Client: Which surface does this nanobody cover on its target, an NADPH-dependent oxidoreductase from Burkholderia?

Target: MLKALIVSGSHRAQSQSGRVAKTLCQHFLPAHFSSITIHDLSEMDLPFWDEAVWDDASPWDAKLERVRRDQREADALIFVCPEWNGMAPPRLKNYFLFGDTGSLEDKPALIVAISAGVGGAYVVSELRSSGYKNTKLCYIPEHVIIRDVENSLTTAPQFAGDPIAERCRYAIRKLARYADALSEVRSQGSEPGAYPYGM

Starting binder: QVQLQESGGGLVQPGGSLRLSCAASGFTFSDLAMSWVRQAPGEGREWVSTIAWDGDDSYYADSVEGRFTIARDNVKNTLYLLMDSLKSDDTAVYYCARIVLTTDRLTLGYWGQGTQVTVSS

In silico complex, binder last:
Amino acid sequence: MLKALIVSGSHRAQSQSGRVAKTLCQHFLPAHFSSITIHDLSEMDLPFWDEAVWDDASPWDAKLERVRRDQREADALIFVCPEWNGMAPPRLKNYFLFGDTGSLEDKPALIVAISAGVGGAYVVSELRSSGYKNTKLCYIPEHVIIRDVENSLTTAPQFAGDPIAERCRYAIRKLARYADALSEVRSQGSEPGAYPYGM
Amino acid sequence: QVQLQESGGGLVQPGGSLRLSCAASGFTFSDLAMSWVRQAPGEGREWVSTIAWDGDDSYYADSVEGRFTIARDNVKNTLYLLMDSLKSDDTAVYYCARIVLTTDRLTLGYWGQGTQVTVSS
Repeated sequence: MLKALIVSGSHRAQSQSGRVAKTLCQHFLPAHFSSITIHDLSEMDLPFWDEAVWDDASPWDAKLERVRRDQREADALIFVCPEWNGMAPPRLKNYFLFGDTGSLEDKPALIVAISAGVGGAYVVSELRSSGYKNTKLCYIPEHVIIRDVENSLTTAPQFAGDPIAERCRYAIRKLARYADALSEVRSQGSEPGAYPYGM
Repeated sequence: QVQLQESGGGLVQPGGSLRLSCAASGFTFSDLAMSWVRQAPGEGREWVSTIAWDGDDSYYADSVEGRFTIARDNVKNTLYLLMDSLKSDDTAVYYCARIVLTTDRLTLGYWGQGTQVTVSS
């Protein structure tokens, strides 16, 4: 049975990315995933990356091990990412530095970009082009951009016939199909240790 | 005061059919995905099927796909499992399950006793 990890990329309390992540967890993901883990970057208090995070007895050891364990156990990832000044949030970029080499490898990911206005496309491009080298994450060919986010996906009765809700349903269905397929890729074994880091 | 009450199980011959029901109360049923899970004697719980909050998406374990149909009635707050072409391997206690969202995960919660399905030749 498939496991999902959803990441809310805002460090701000009570963010729209947190709300959208919870909406996806409650209304869309359970049709496809039996276990759903949430990494809300406003609540996890992860440090900014620095080489000390690799030291033994780091004061963040439990939080970093949680990140790594939850990534390793996931079959699929969802990144809910606000666009700030045309960029992904700093805490989300930082998040990609804490996994170990294999924790995201050959796992499908869905980008759910959100914007209070009419933006969101720059963040999709940024995430597809960065963080890839050592994660070996497989962004699926679909993404969702939720514009005017404060007025989108607010209550369940409004989802019926709503174009954004229909797009989320379609994208998550596709993510689950990729999760099935790529779990088979991972189960067939690997060429262990040959190229642990990207080129 | 969440309550889930399963019913409709019984003894049936291979190839037979049953309809299970789960009456739900104590929460807003129409807001949540619901699942059926089964437990055969001496085994852990095995996920059977999940249906989205509005009933438009449903998914099945490979072992039951094509034979079982999950459905929901959001007016009556009732979840159903229509089981056709039953096999002896389908013998189990069947539970309905509600999603439970915590700060850091979503999982399945169980509040009922389950309903026994026995398929014997």

Consultant: It covers a loop, neighbouring helices and a strand edge, mixing hydrophobic and charged patches. All structures and outcomes here are computed predictions, with nothing measured in a lab. Numbering runs sequentially along each chain, without an antibody scheme.

Client: Say we mutate binder Leu32 to Tyr in CDR1. Gain, loss or no real change?

Consultant: A large predicted loss. Leu32 has no steady target contact, and the mutant cannot be placed reliably, so contacts offer no explanation. The starting binder remains the working design.

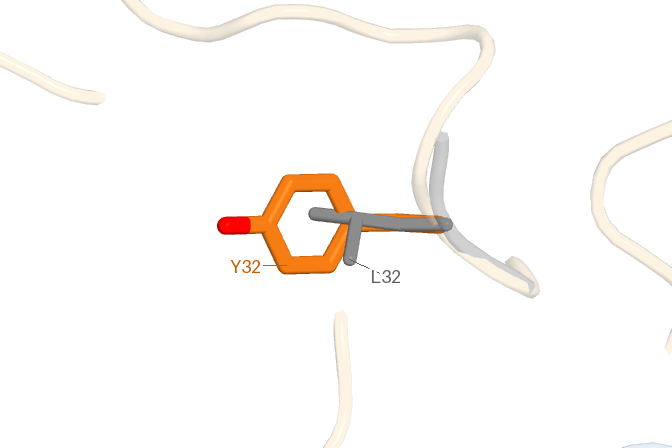
Leu32 to Tyr is overlaid on the earlier pose, old side chain gray and new orange, with target residues, blue in other close-ups, too distant to appear. The close-ups each come from a single predicted structure, whose polar contacts are dashed; the discussion ignores those that don't recur across predictions.

Client: Is Trp53 to Met in CDR2, with Ile99 to Arg in CDR3, favourable?

Consultant: No, it is predicted to be strongly unfavourable. Trp53 rests against target His27, Ala156 and Phe159, and Ile99 against target Gln26 and Pro30. The mutant has no dependable placement. Either removing the ring or adding charge could spoil that packing.

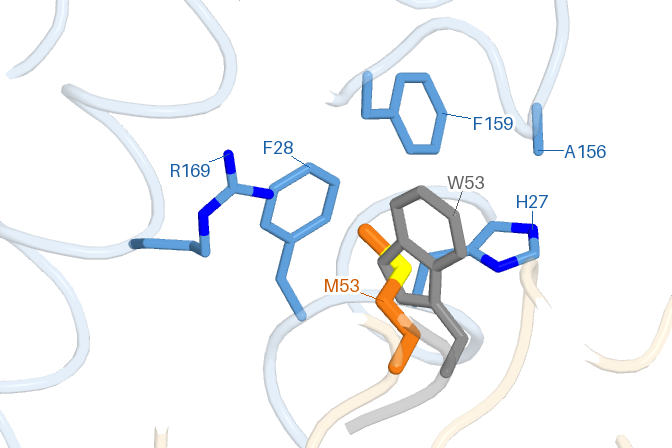
Trp53 to Met is shown with target His27, Phe28, Ala156, Phe159 and Arg169.

Client: Does Asp57 to Glu in CDR2 favour or disfavour binding?

Consultant: Neither, as modelled. Both acids form salt bridges with target Arg169 and Arg173, suggesting that the extra length is tolerated. Asp57 stays.

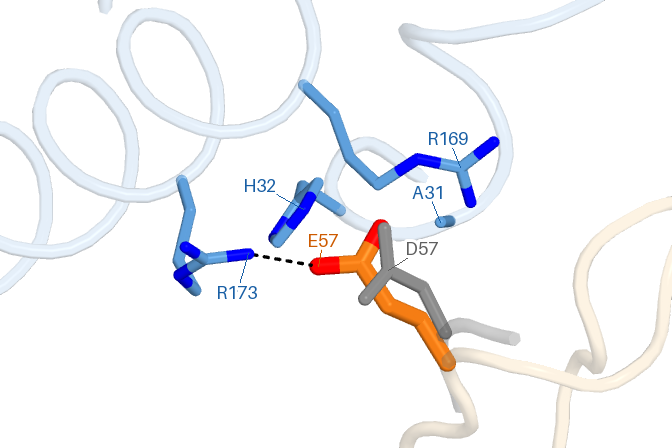
Asp57 to Glu is shown with target Ala31, His32, Arg169 and Arg173.

Client: With Asp56 to Arg in CDR2 and Asp104 to Gln in CDR3, is binding tightened or loosened?

Consultant: Greatly tightened, by prediction, making this the working design. Asp56 only grazes target Arg169, whereas Arg56 lies against it, despite their like charges, and forms a salt bridge with target Glu166. Gln104 keeps the backbone hydrogen bond to target Ile38 and trades a salt bridge with target Arg66 for packing. Binder Asp54 loses its bridge to target Arg169. The new charge pair may help, but neither mutation is isolated.

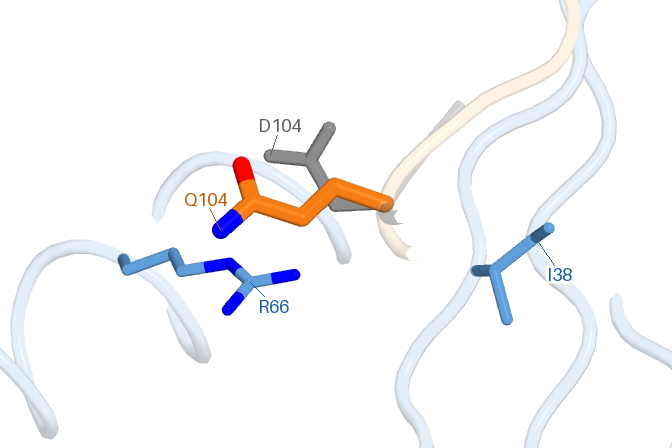
Asp104 to Gln is shown with target Ile38 and Arg66.

Client: I'm considering ordering Ile99 to Ala. Does it bind better or worse than the working design?

Consultant: Far worse, in the prediction. Ile99 leans on target Gln26, while alanine makes no lasting contact, probably because it is too short. Binder Leu106 also loses touch with target Cys25.

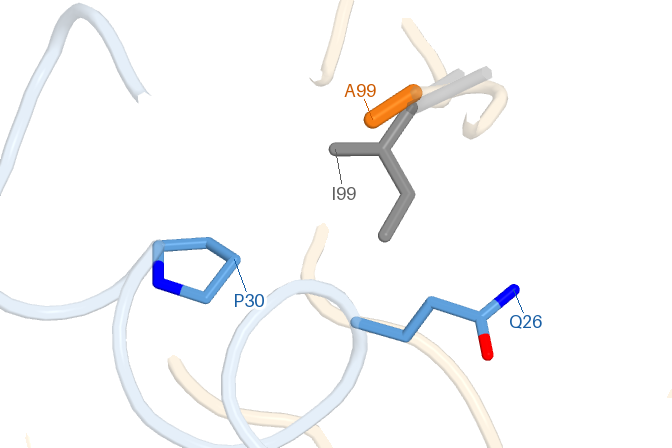
Ile99 to Ala is shown with target Gln26 and Pro30.

Client: For Arg105 to Leu with Leu106 to Ile, both in CDR3, which way does binding move?

Consultant: Sharply downward, as computed. Arg105 skims the target strand, while Leu106 packs against target Cys25 and Ile36 and pairs with the latter's backbone. With no trustworthy structure for the mutant, the cause is unresolved.

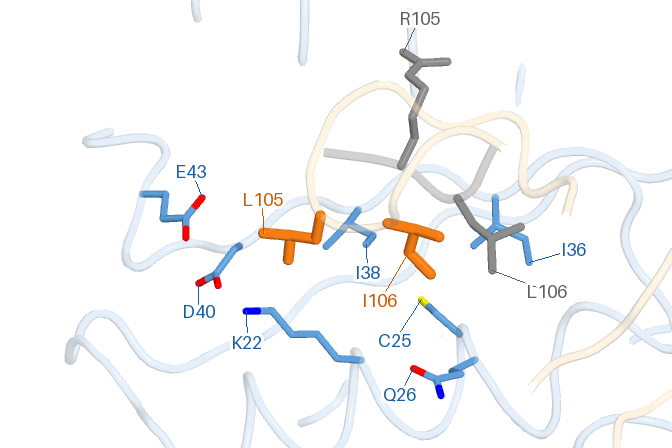
Arg105 to Leu and Leu106 to Ile are overlaid on the earlier pose, near target Cys25, Ile36 and Ile38.

Client: Suppose we introduce Asp31 to Asn in CDR1 and Thr102 to Ile in CDR3. Gain or loss?

Consultant: A large predicted loss. Asp31 has a backbone hydrogen bond to target His27, and Thr102 brushes target Ile38. The mutant's placement is uncertain, and those modest contacts don't explain why.

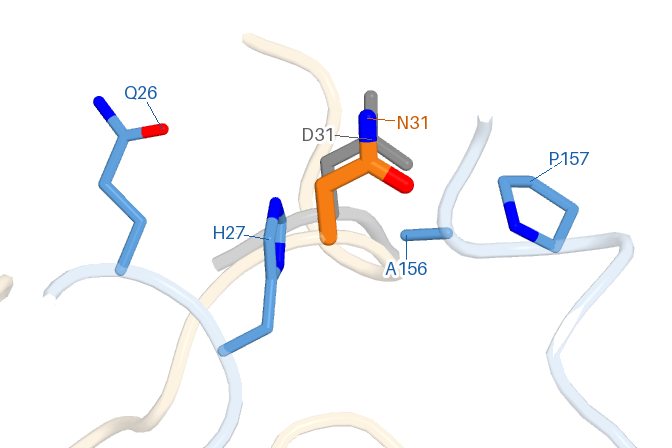
Asp31 to Asn is shown with target Gln26, His27, Ala156 and Pro157.

Client: Would Ser58 to Phe in CDR2, with Leu106 to Val, be favourable?

Consultant: Yes, it is predicted to be favourable, and both join the working design. Ser58 has no steady contact, while Phe58 just reaches target Ala31. The smaller Val106 preserves leucine's packing and backbone bond, and binder Asp54 regains its bridge to target Arg169. Either mutation could be responsible.

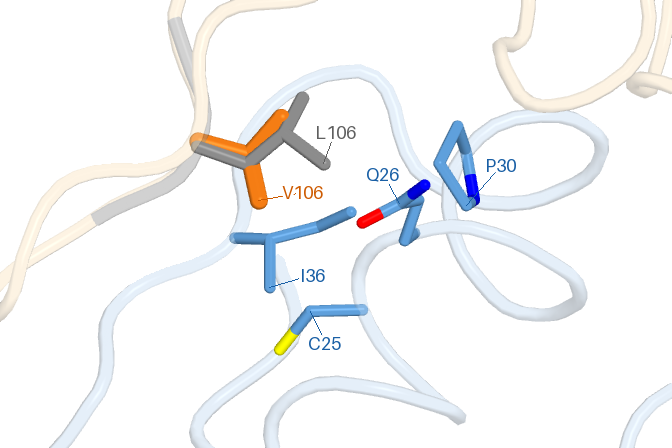
Leu106 to Val is shown with target Cys25, Gln26, Pro30 and Ile36.

Client: Comment on whether Arg105 to Trp favours or disfavours binding.

Consultant: It disfavours predicted binding. In this working design Arg105 hydrogen-bonds to target Ser35, whereas tryptophan merely skims target Ile36, Thr37 and Ile38. A flexible polar side chain may suit this strand better than a bulky ring.

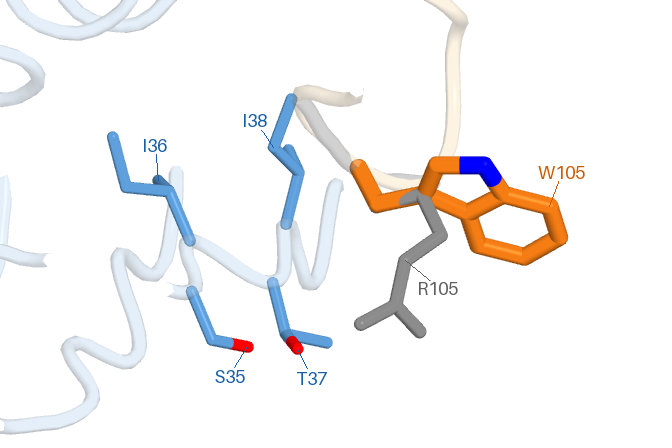
Arg105 to Trp is shown with target Ser35, Ile36, Thr37 and Ile38.

Client: Do Ile99 to Tyr and Arg105 to Asn together tighten or loosen binding?

Consultant: They loosen it, as modelled. Tyr99 keeps isoleucine's contact with target Pro30 but not Gln26, and the shorter Asn105 lacks the hydrogen bond to target Ser35. Either loss could matter.

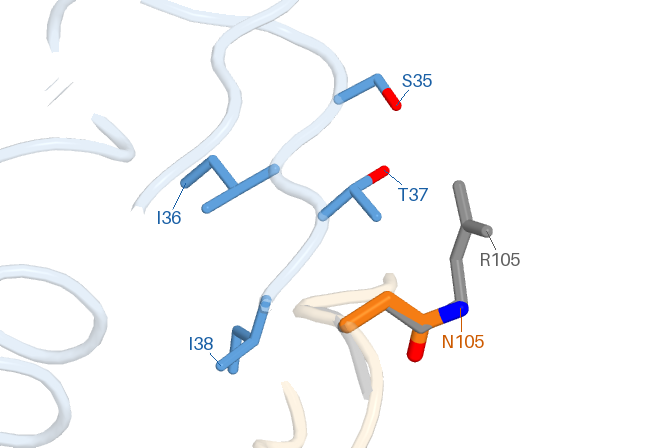
Arg105 to Asn is shown beside target Ser35 through Ile38.

Client: If I order Leu32 to Asn, should I expect better or worse binding?

Consultant: Neither; predicted binding is about the same. Leucine now packs against target Gln26, which asparagine hardly touches. That contact may be dispensable, or offset by new packing elsewhere, such as binder Thr50 on target Pro30. The working design is unchanged.

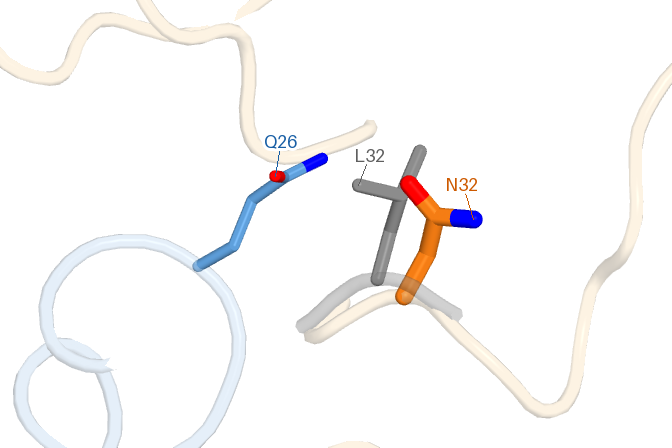
Leu32 to Asn is shown with target Gln26.

Client: For Leu32 to Tyr in the current working design, what is the direction of any change?

Consultant: Upward: predicted binding improves, and Tyr32 is carried forward. It touches target Gln26 more lightly than leucine does, so local packing doesn't explain the gain. Elsewhere, binder Arg56 gains a backbone hydrogen bond to target Arg173, while binder Asp31 loses its own to target His27. The same mutation fares badly in the starting binder, so its effect appears to depend on the surrounding sequence.

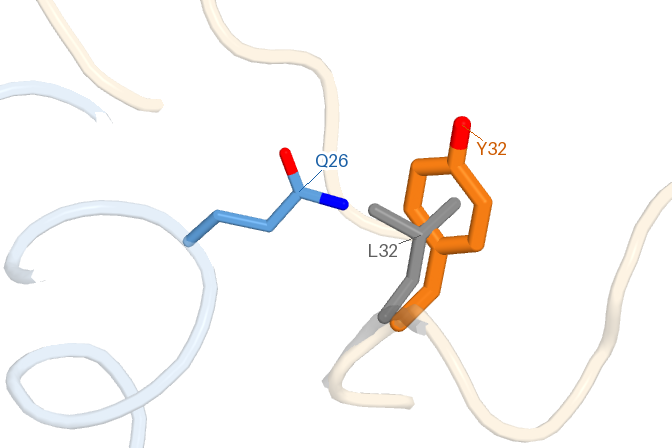
Leu32 to Tyr is shown with target Gln26.

Client: Say we combine Asp54 to Glu in CDR2 with Arg105 to Met. Gain, loss or neither?

Consultant: A large computed loss. Asp54 pairs with target Arg169, and Arg105 lightly touches the strand. The mutant finds no convincing fit. A longer acid might misalign the salt bridge, but losing arginine could also contribute.

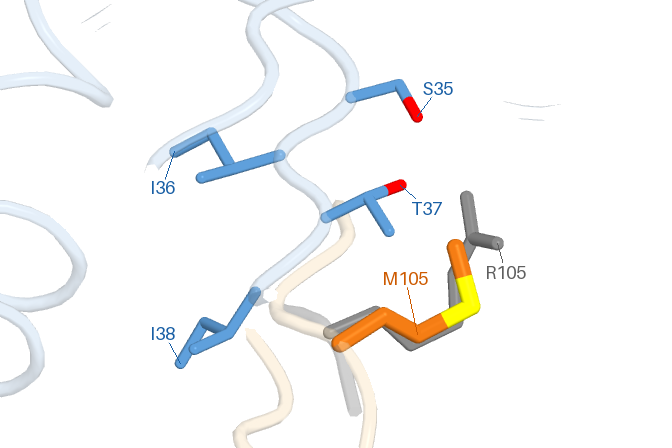
Arg105 to Met is shown beside target Ser35 through Ile38.

Client: Is Asp31 to Asn with Arg56 to Asp a favourable change?

Consultant: No, the prediction is unfavourable. Asn31 retains a backbone hydrogen bond to target Gln26. Asp56 forms a salt bridge with target Arg169 but gives up arginine's links to target Glu166 and Arg173. That points toward position 56, without isolating it.

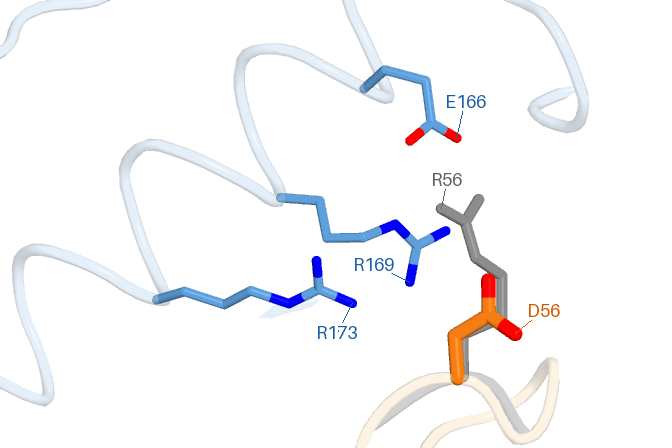
Arg56 to Asp is shown with target Glu166, Arg169 and Arg173.

Client: Does Gln104 to Asp with Arg105 to Ser favour or disfavour binding?

Consultant: It strongly disfavours modelled binding. Asp104 keeps the backbone bond to target Ile38 and restores the salt bridge to target Arg66, while Ser105 grazes the strand as arginine does. Binder Arg56 loses its bond to target Arg173, but the contacts hardly account for so large a drop.

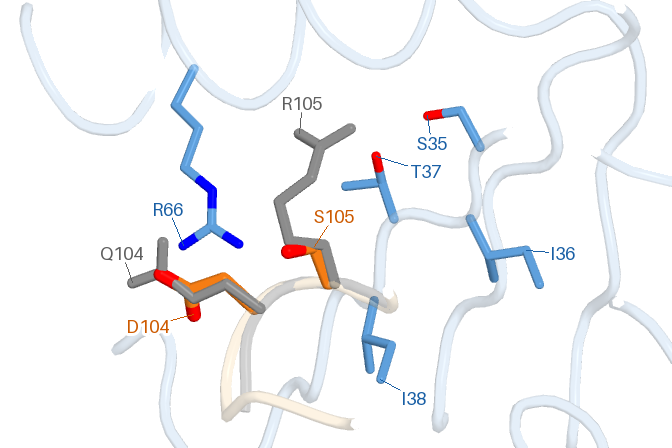
Gln104 to Asp and Arg105 to Ser are shown with target Ser35 through Ile38 and Arg66.

Client: With Thr50 to Phe in CDR2 and Arg105 to Met, is binding tightened or loosened?

Consultant: Much loosened, by prediction. Thr50 sits lightly against target Pro30 and Ala31, and Arg105 against the strand. The mutant has no reliable placement. Phenylalanine might crowd the target loop, though Met105 may share the blame.

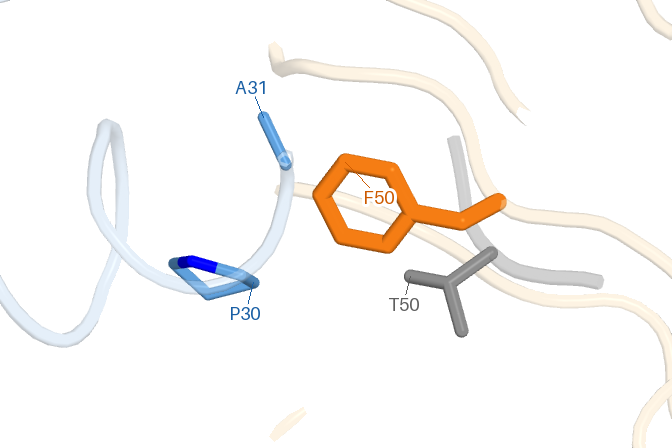
Thr50 to Phe is shown with target Pro30 and Ala31.

Client: Which design ranks highest overall?

Consultant: The one carrying Leu32 to Tyr, Asp56 to Arg, Ser58 to Phe, Asp104 to Gln and Leu106 to Val. Its predicted binding is far better than the starting binder's, and its interface is confidently modelled.

Its sequence: QVQLQESGGGLVQPGGSLRLSCAASGFTFSDYAMSWVRQAPGEGREWVSTIAWDGRDFYYADSVEGRFTIARDNVKNTLYLLMDSLKSDDTAVYYCARIVLTTQRVTLGYWGQGTQVTVSS

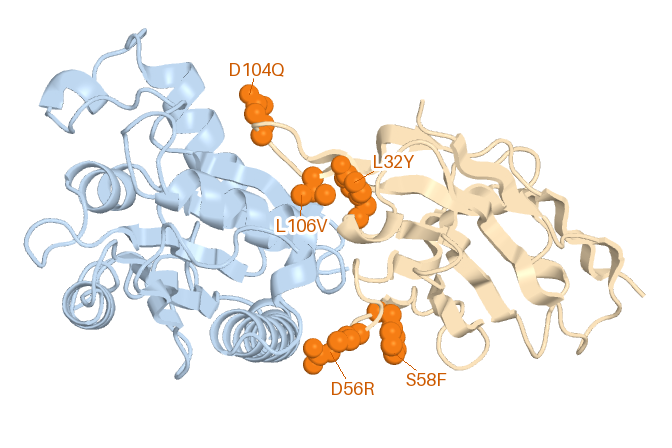
The final complex shows the target in pale blue and the binder in pale orange, with side chains that differ from the start as orange spheres.

Client: What does this target want from a binder?

Consultant: The predictions favour hydrophobic packing from binder Trp53 against target His27, Ala156 and Phe159, and from binder Ile99 against target Gln26 and Pro30. At the charged helix, they favour acids at binder positions 54 and 57 facing the target's arginines, with binder Arg56 reaching target Glu166. Along the strand, they favour backbone pairing through the binder's neutral Gln104 and compact Val106, with long, polar Arg105 between them. Several of these preferences rest on paired mutations.

They argue against alanine at binder position 99, tryptophan at 105, and assuming that an added salt bridge must help. Tyrosine at 32 is favoured only with the other retained mutations present.